Q: The target is an RNA-binding S4 domain-containing protein from the Terrabacteria group.

Target sequence: MAARDFPVTGGWITLGQALKRLGYVETGGQAKAWLAASAGQVLVNGQPETRRGRKLRPGDTFTVAGETFHCTEGSPAQEGGNSFPPVNVPGRSPVEGF

Starting minibinder: QKEADFRDMISEAKDIIEEIKAEPGKSKEELREEMRRDMRHFMENEFNYYNKKVGSSGEEFTEADAAEFESIAEEMIEEILNQ

This is the structural model for those sequences.
Amino acid sequence: MAARDFPVTGGWITLGQALKRLGYVETGGQAKAWLAASAGQVLVNGQPETRRGRKLRPGDTFTVAGETFHCTEGSPAQEGGNSFPPVNVPGRSPVEGF
Amino acid sequence: QKEADFRDMISEAKDIIEEIKAEPGKSKEELREEMRRDMRHFMENEFNYYNKKVGSSGEEFTEADAAEFESIAEEMIEEILNQ
Repeated sequence: MAARDFPVTGGWITLGQALKRLGYVETGGQAKAWLAASAGQVLVNGQPETRRGRKLRPGDTFTVAGETFHCTEGSPAQEGGNSFPPVNVPGRSPVEGF
Repeated sequence: QKEADFRDMISEAKDIIEEIKAEPGKSKEELREEMRRDMRHFMENEFNYYNKKVGSSGEEFTEADAAEFESIAEEMIEEILNQ
């Protein structure tokens, strides 16, 4: 069973941030409600998780909406565009359609 | 939208602080330092992601916004640790 890669740059992001990045919710408040409604169906490292503040680090695995993701040491450019920060450039202008 | 997203980030940050407070075996000073470190990291993740999404076509979070976030985070940290 192949899990999809989910790049994490800078050490960690939260489960709530991941849900926003994946497009399941638009806000952290929506993430909290979404996780509460999905209790028992969201897993982090095989354990049920309902906290939007749960930290996800490279090497972690999480399951949301029936899809399993493997958190990797990420480069934002490889996820089909910029997502999390480059070392010293705050996303100034889109380059070539991003 | 920027203002609404800022308030939402503050709400998320509070959850992180509350989880840190619940950690056993740490002094108040250790908890405070961990909270400060995590708040800065959380803020950087959120601001950088938001700014990348809006690019030059939207209103970005700035260093002034970061200073405001950290000021609010300090207030939240002290409130929680003194309960």

All structures and binding changes here are computed predictions, not measurements.

What does F42L/N48L/S56K do to the binder?

A: Binder Phe42 rests against target Gln17, while Asn48 and Ser56 have no lasting partner. The trio is predicted to impair binding. Leu42 only grazes Gln17 and the binder shifts, so lost packing may contribute.

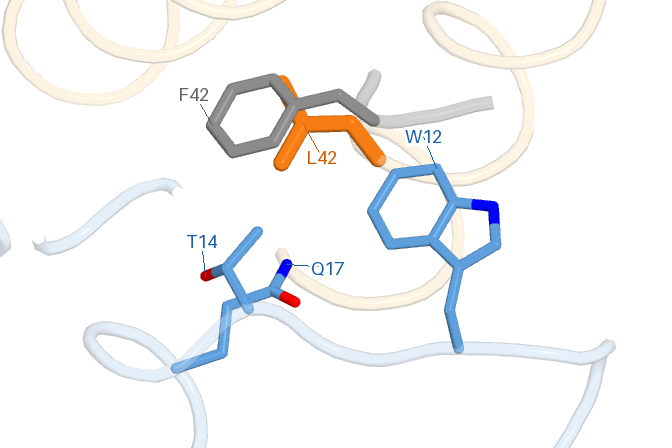
F42L near target Trp12, Thr14 and Gln17, with the old side chain gray, the new one orange and target residues blue. These views use one predicted model apiece and draw its polar contacts as dashes; the text counts only contacts that most of the models share.

Q: What about S11D/H41L/A66K?

A: Ser11 hydrogen-bonds to target Arg52, His41 to the backbone of target Gly10 and Trp12, and Ala66 makes no stable contact. The set is predicted to be neutral, so the starting design remains the incumbent. Asp11 gains a salt bridge to Arg52, perhaps offsetting the hydrogen bonds Leu41 cannot make.

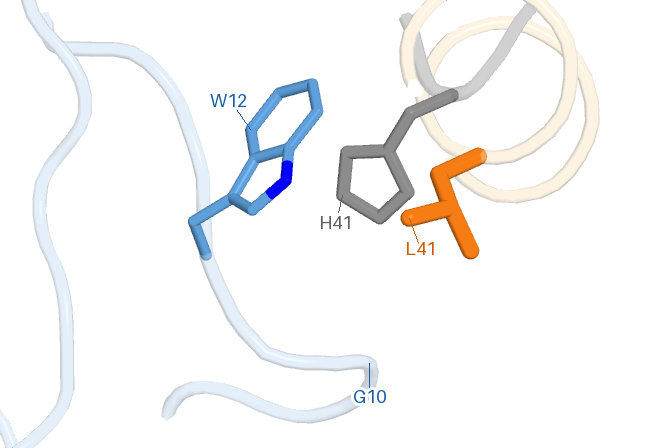
H41L beside target Gly10 and Trp12.

Q: And E12Y/E19R/F42Y?

A: Glu12 and Glu19 form salt bridges with target Lys20 and Arg51, respectively, and Phe42 meets target Gln17. This variant comes out far behind in the prediction. It cannot be placed reliably on the target, so contacts offer no explanation.

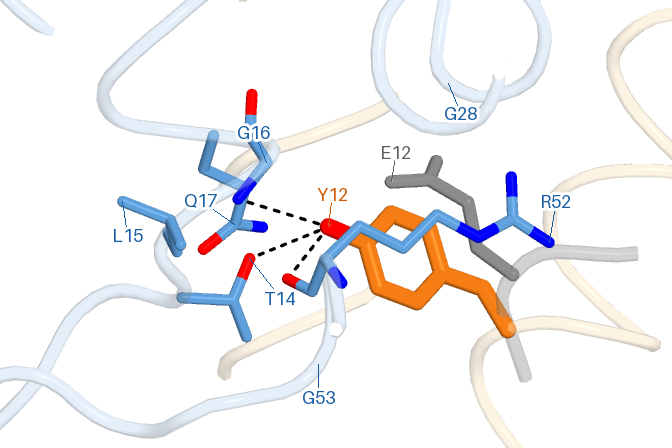
E12Y among target Thr14, Gln17, Gly28 and Arg52.

Q: How does D8M/E12Q fare?

A: Asp8 hydrogen-bonds to the backbone of target Gly28 and Gly29, and Glu12 pairs with target Lys20. The replacements are predicted to destabilize the complex greatly. Those interactions vanish and the binder moves. Methionine probably cannot hold the glycine loop as a carboxylate does, though its effect is not isolated.

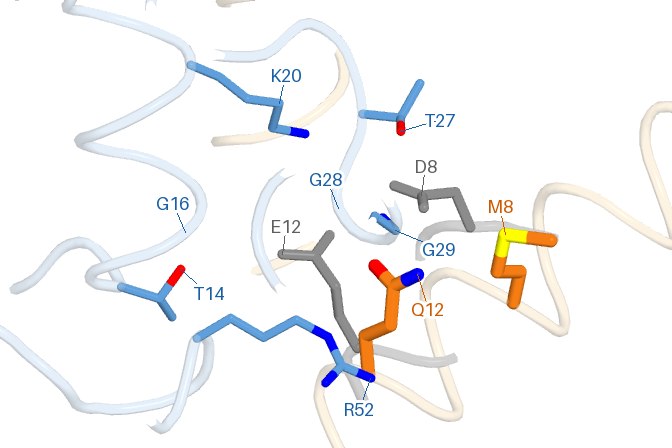
D8M/E12Q with target Lys20, Gly28, Gly29 and Arg52.

Q: What happens with E12I/N45H?

A: Glu12 has its Lys20 bridge, and Asn45 bonds to the backbone of target Trp12. The pair is predicted to be deleterious. Ile12 retains contact with target Gly28 and Arg52 without the bridge, while His45 switches to target Arg21. Either change could be responsible.

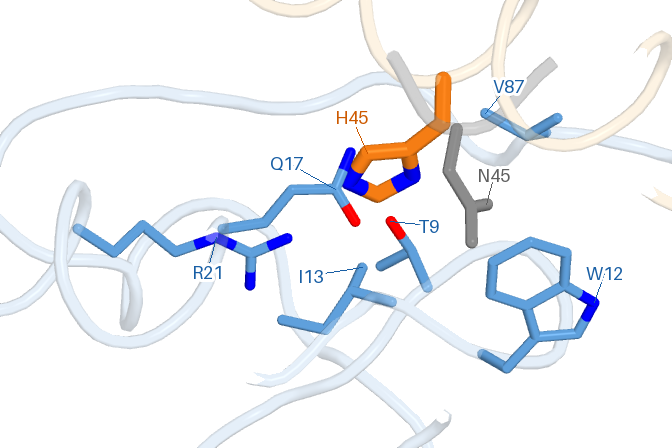
N45H near target Trp12, Gln17 and Arg21.

Q: And E12A alone?

A: Glu12 reaches target Lys20, Gly28 and Arg52. Trimming it comes out about level in the prediction, and the incumbent stays. Ala12 touches only Arg52, suggesting the bridge is dispensable here, perhaps because binder Phe42 and Tyr49 pick up contacts.

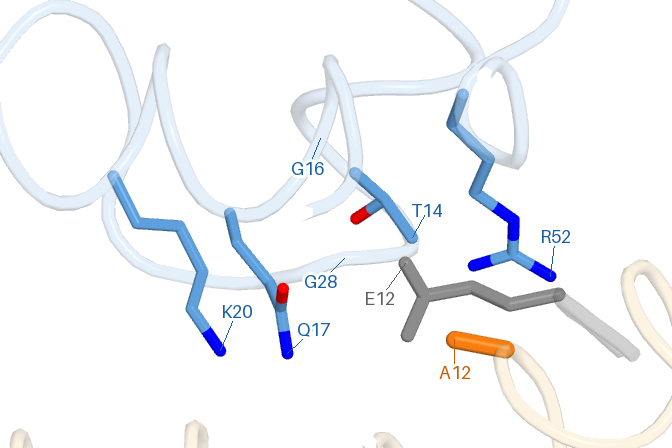
E12A with target Lys20, Gly28 and Arg52.

Q: What does N45T do?

A: It replaces the asparagine bonded to target Trp12's backbone. It is predicted to improve binding and becomes the incumbent. Thr45 only brushes target Gln17 and Arg21, but binder Glu46 gains a salt bridge to Arg21, and binder Arg40 and Glu44 reach target Phe84. The benefit may be indirect, with compact threonine letting its neighbors settle.

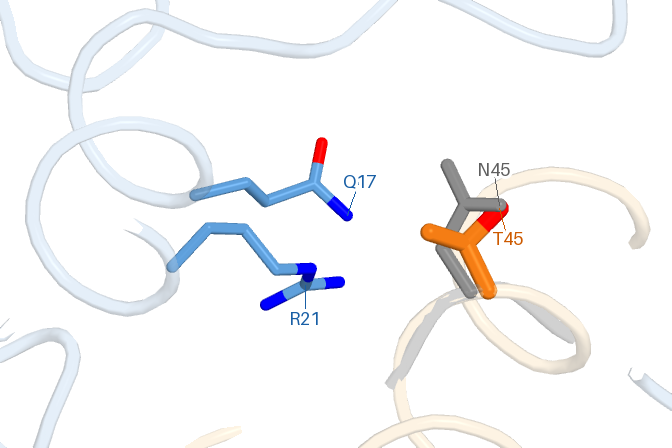
N45T by target Gln17 and Arg21, with the old binder laid onto the new pose.

Q: What about H41L on that background?

A: His41 lies against target Gly10 and Trp12 and bonds to Trp12's backbone. The replacement comes out behind in the prediction. Leucine keeps the packing but loses the bond, and the binder shifts. A polar group seems useful here; the earlier round with Leu41 may have masked its loss.

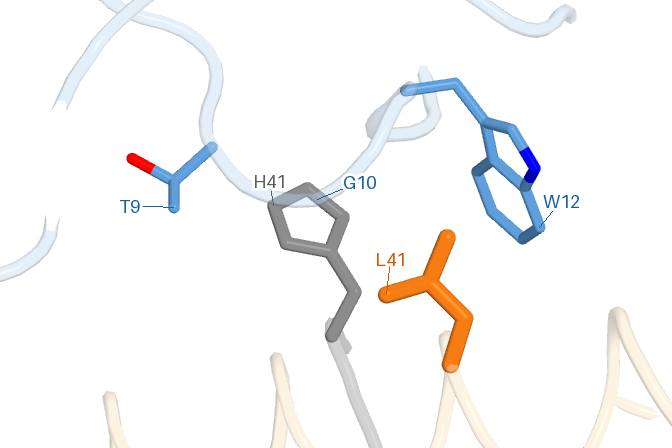
H41L near target Thr9, Gly10 and Trp12.

Q: How about D5Y/N48D?

A: Asp5 skims target Thr27, while Asn48 now contacts target Gly81 and Asn82. The pair is predicted to stabilize the complex and is carried forward. In a shifted pose, Tyr5 hydrogen-bonds to target Lys20 and Thr45 to target Gln17, while Asp48 has no regular partner and contacts with target Phe84 drop away. Gripping the target's helix may matter more than holding that loop, but neither replacement can take sole credit.

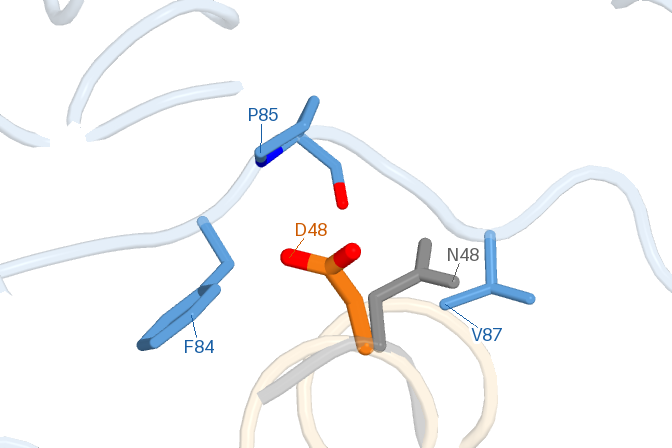
N48D near target Phe84, Pro85 and Val87, with the old binder laid onto the new pose.

Q: What comes of E19L/H41N?

A: Glu19 pairs with target Arg51, and His41 bonds to target Trp12. Together the replacements are predicted to impair binding. Leu19 lies against target Arg51 and Gly53, and Asn41 bonds to target Gly10's backbone instead. The binder shifts and loses contacts with target Gln17, which may explain the cost.

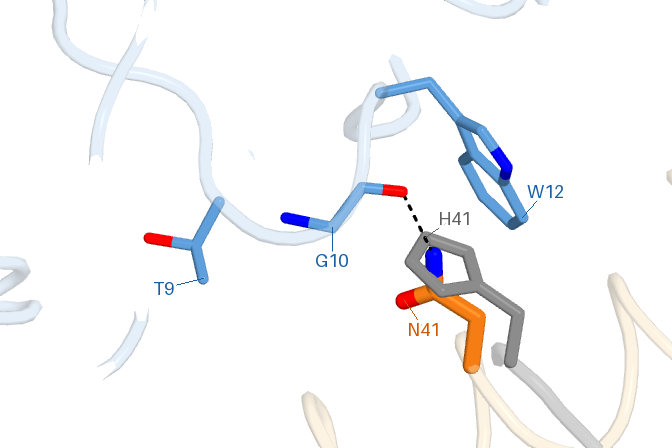
H41N beside target Thr9, Gly10 and Trp12.

Q: And H41N/Y49L/E74D?

A: His41 holds target Trp12, Tyr49 bonds to target Lys20's backbone and touches Arg21, and Glu74 has no stable contact. The combination is predicted to be neutral and is not kept. Asn41 preserves the Trp12 bond this time, and Leu49 nestles against target Gln17, Lys20 and Arg21. New packing may balance losses such as binder Tyr5's hydrogen bond.

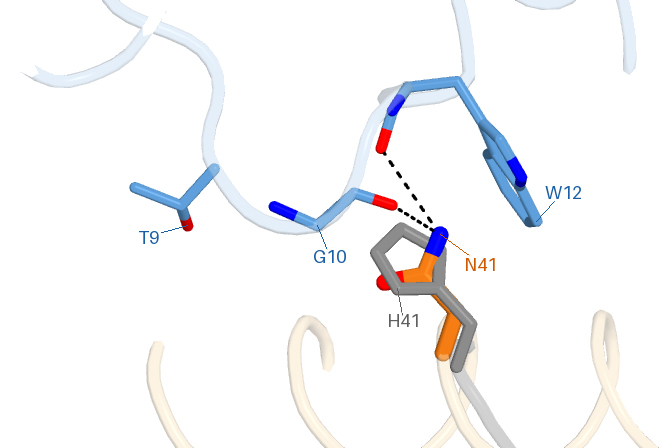
H41N with target Thr9, Gly10 and Trp12.

Q: What about Y49L/A64K?

A: Tyr49 again starts against target Lys20 and Arg21, and Ala64 has no partner. The prediction is essentially unchanged, as is the incumbent. Leu49 covers target Gln17, Lys20 and Arg21, suggesting that nonpolar contact can stand in for tyrosine's hydrogen bond.

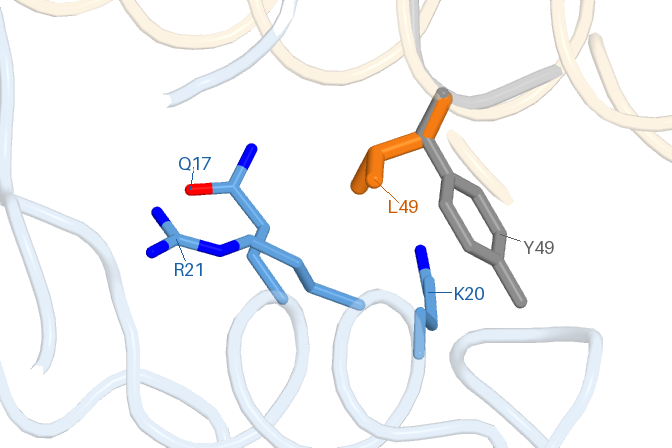
Y49L by target Gln17, Lys20 and Arg21, with the old binder laid onto the new pose.

Q: How does S11D/E19L/D48E do?

A: Ser11 hydrogen-bonds to target Arg52, Glu19 pairs with target Arg51, and Asp48 lacks a lasting contact. This set comes out ahead in the prediction and becomes the incumbent. Asp11 adds a salt bridge to Arg52, Leu19 lies against Arg51 and target Gly53, and Glu48 stays free. The new charge pair plausibly helps, although S11D and E19L each appear in earlier combinations that bring no gain.

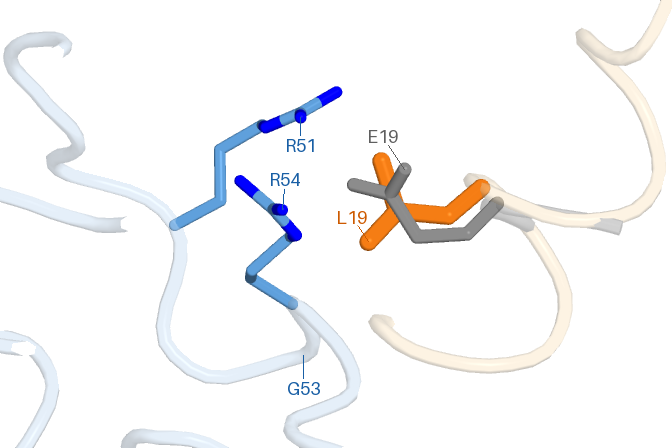
E19L near target Arg51, Gly53 and Arg54.

Q: What does D38L do?

A: Asp38 touches target Trp12 and forms a salt bridge with target Lys55. Leucine is predicted to be strongly deleterious. It still meets Trp12, but that bridge is gone, as are those from binder Asp11 and Glu46. The charge probably anchors this part of the interface.

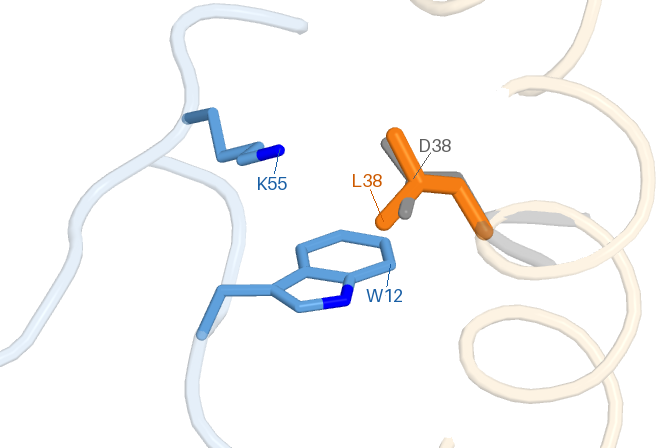
D38L by target Trp12 and Lys55, with the old binder laid onto the new pose.

Q: And L19Y?

A: Leu19 sits against target Arg51 and Gly53. Tyrosine is predicted to impair binding severely. It keeps both contacts and adds a hydrogen bond to target Arg54, so the contacts do not explain the result. The ring may be too bulky for this loop.

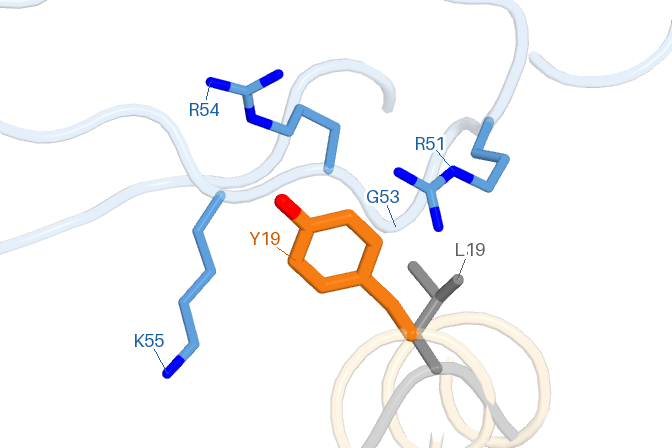
L19Y with target Arg51, Gly53, Arg54 and Lys55.

Q: What about Y49W?

A: Tyr49 leans on target Lys20 and Arg21 and bonds to Lys20's backbone. The replacement is predicted to be neutral, so tyrosine stays. Tryptophan keeps the packing without the bond, again suggesting that the hydroxyl is optional.

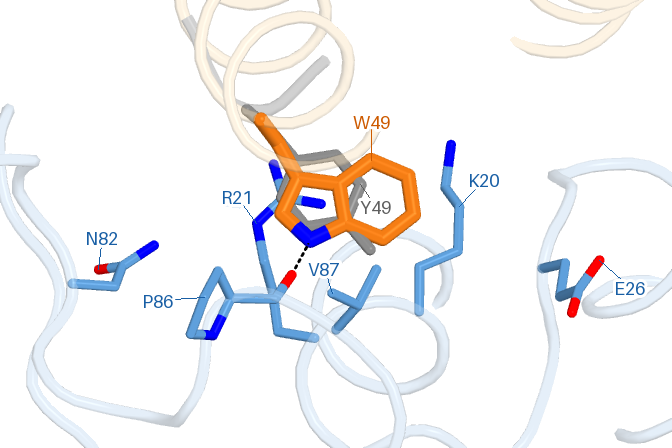
Y49W near target Lys20, Arg21 and Glu26.

Q: How does E12N fare?

A: Glu12 still bridges to target Lys20 and touches Gly28 and Arg52. Asparagine is predicted to destabilize the complex. It bonds to Arg52 but leaves the other two. Since alanine is tolerated on the starting design, the lost bridge may not be the whole reason; a poorly placed amide or the changed background could matter.

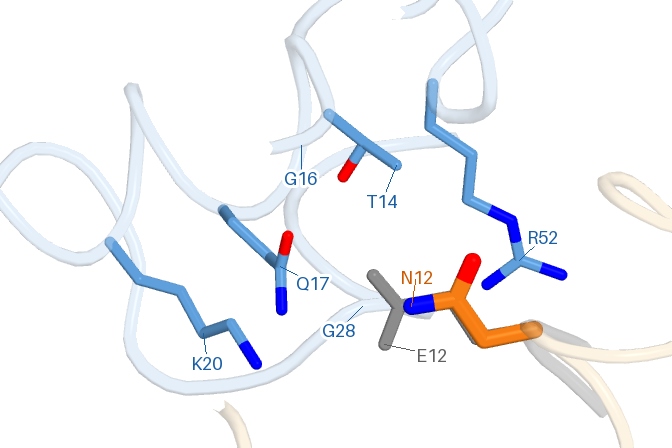
E12N among target Lys20, Gly28 and Arg52.

Q: What happens with E34D/E46L?

A: Glu34 pairs with target Lys55, while Glu46 hydrogen-bonds to target Gln17 and bridges to Lys20 and Arg21. This round comes out far behind in the prediction. The shorter Asp34 loses its partner, and Leu46 merely touches Gln17. Lost charge pairing is the likely cause, though the two effects cannot be separated.

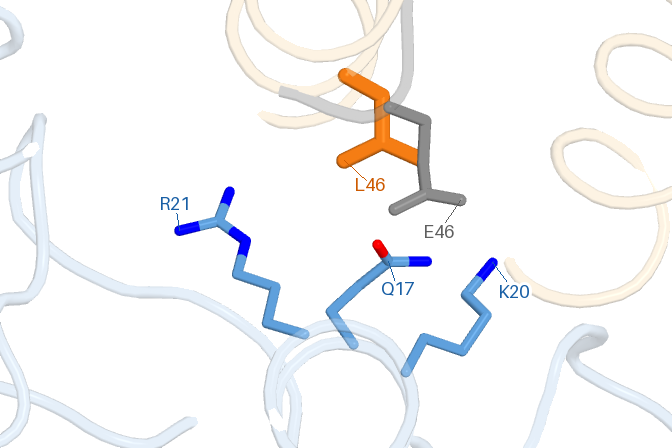
E46L beside target Gln17, Lys20 and Arg21.

Q: And E12Q/E46L/E48Q?

A: Glu12 and Glu46 share target Lys20, Glu46 also holds target Gln17 and Arg21, and Glu48 is unpartnered. The set is predicted to destabilize the complex sharply. Gln12 and Leu46 keep their packing but make no salt bridges, and binder Thr45 and Tyr49 lose hydrogen bonds. Both rounds with Leu46 point to a need for an acid there, without isolating it.

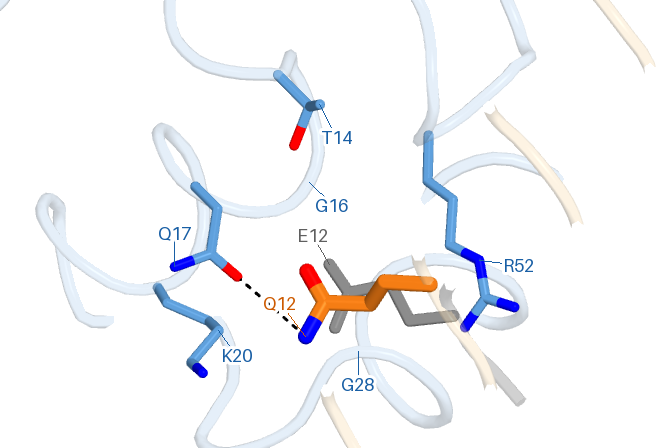
E12Q near target Gln17, Lys20, Gly28 and Arg52.

Q: Which design is best overall?

A: The incumbent carrying D5Y/S11D/E19L/N45T/N48E, which comes out far ahead of the start in the prediction and has a confidently modelled interface.

Its sequence: QKEAYFRDMIDEAKDIIELIKAEPGKSKEELREEMRRDMRHFMETEFEYYNKKVGSSGEEFTEADAAEFESIAEEMIEEILNQ

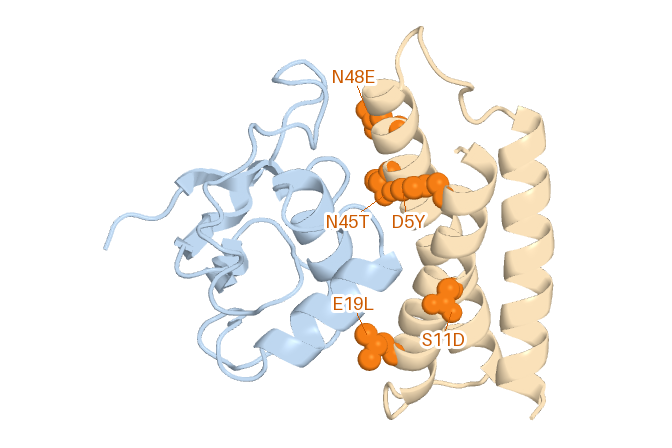
The whole final complex, with the target pale blue, the binder pale orange and side chains that differ from the start as orange spheres.

Q: What does this target want from a binder?

A: The predictions favor two helices presenting acids to the target's basic residues. On the binder's first helix, Asp11 and Asp15 pair with target Arg52, and Asp8 holds the backbone of target Gly28 and Gly29. On the second, Glu34 and Asp38 meet target Lys55, and Glu46 meets target Lys20 and Arg21. Among these, Asp38 has the clearest individual support.

Elsewhere on the binder, they favor compact threonine at 45 and a side chain at 41 that can hydrogen-bond to target Trp12's backbone. Tyr5 and Leu19 belong to favorable combinations, and position 49 accepts tyrosine, tryptophan or leucine. Position 12 suits glutamate, with alanine tolerated in the starting design.

They argue against leucine at 38, 41 and probably 46, tyrosine at 19, asparagine at 12, and possibly giving up Asp8.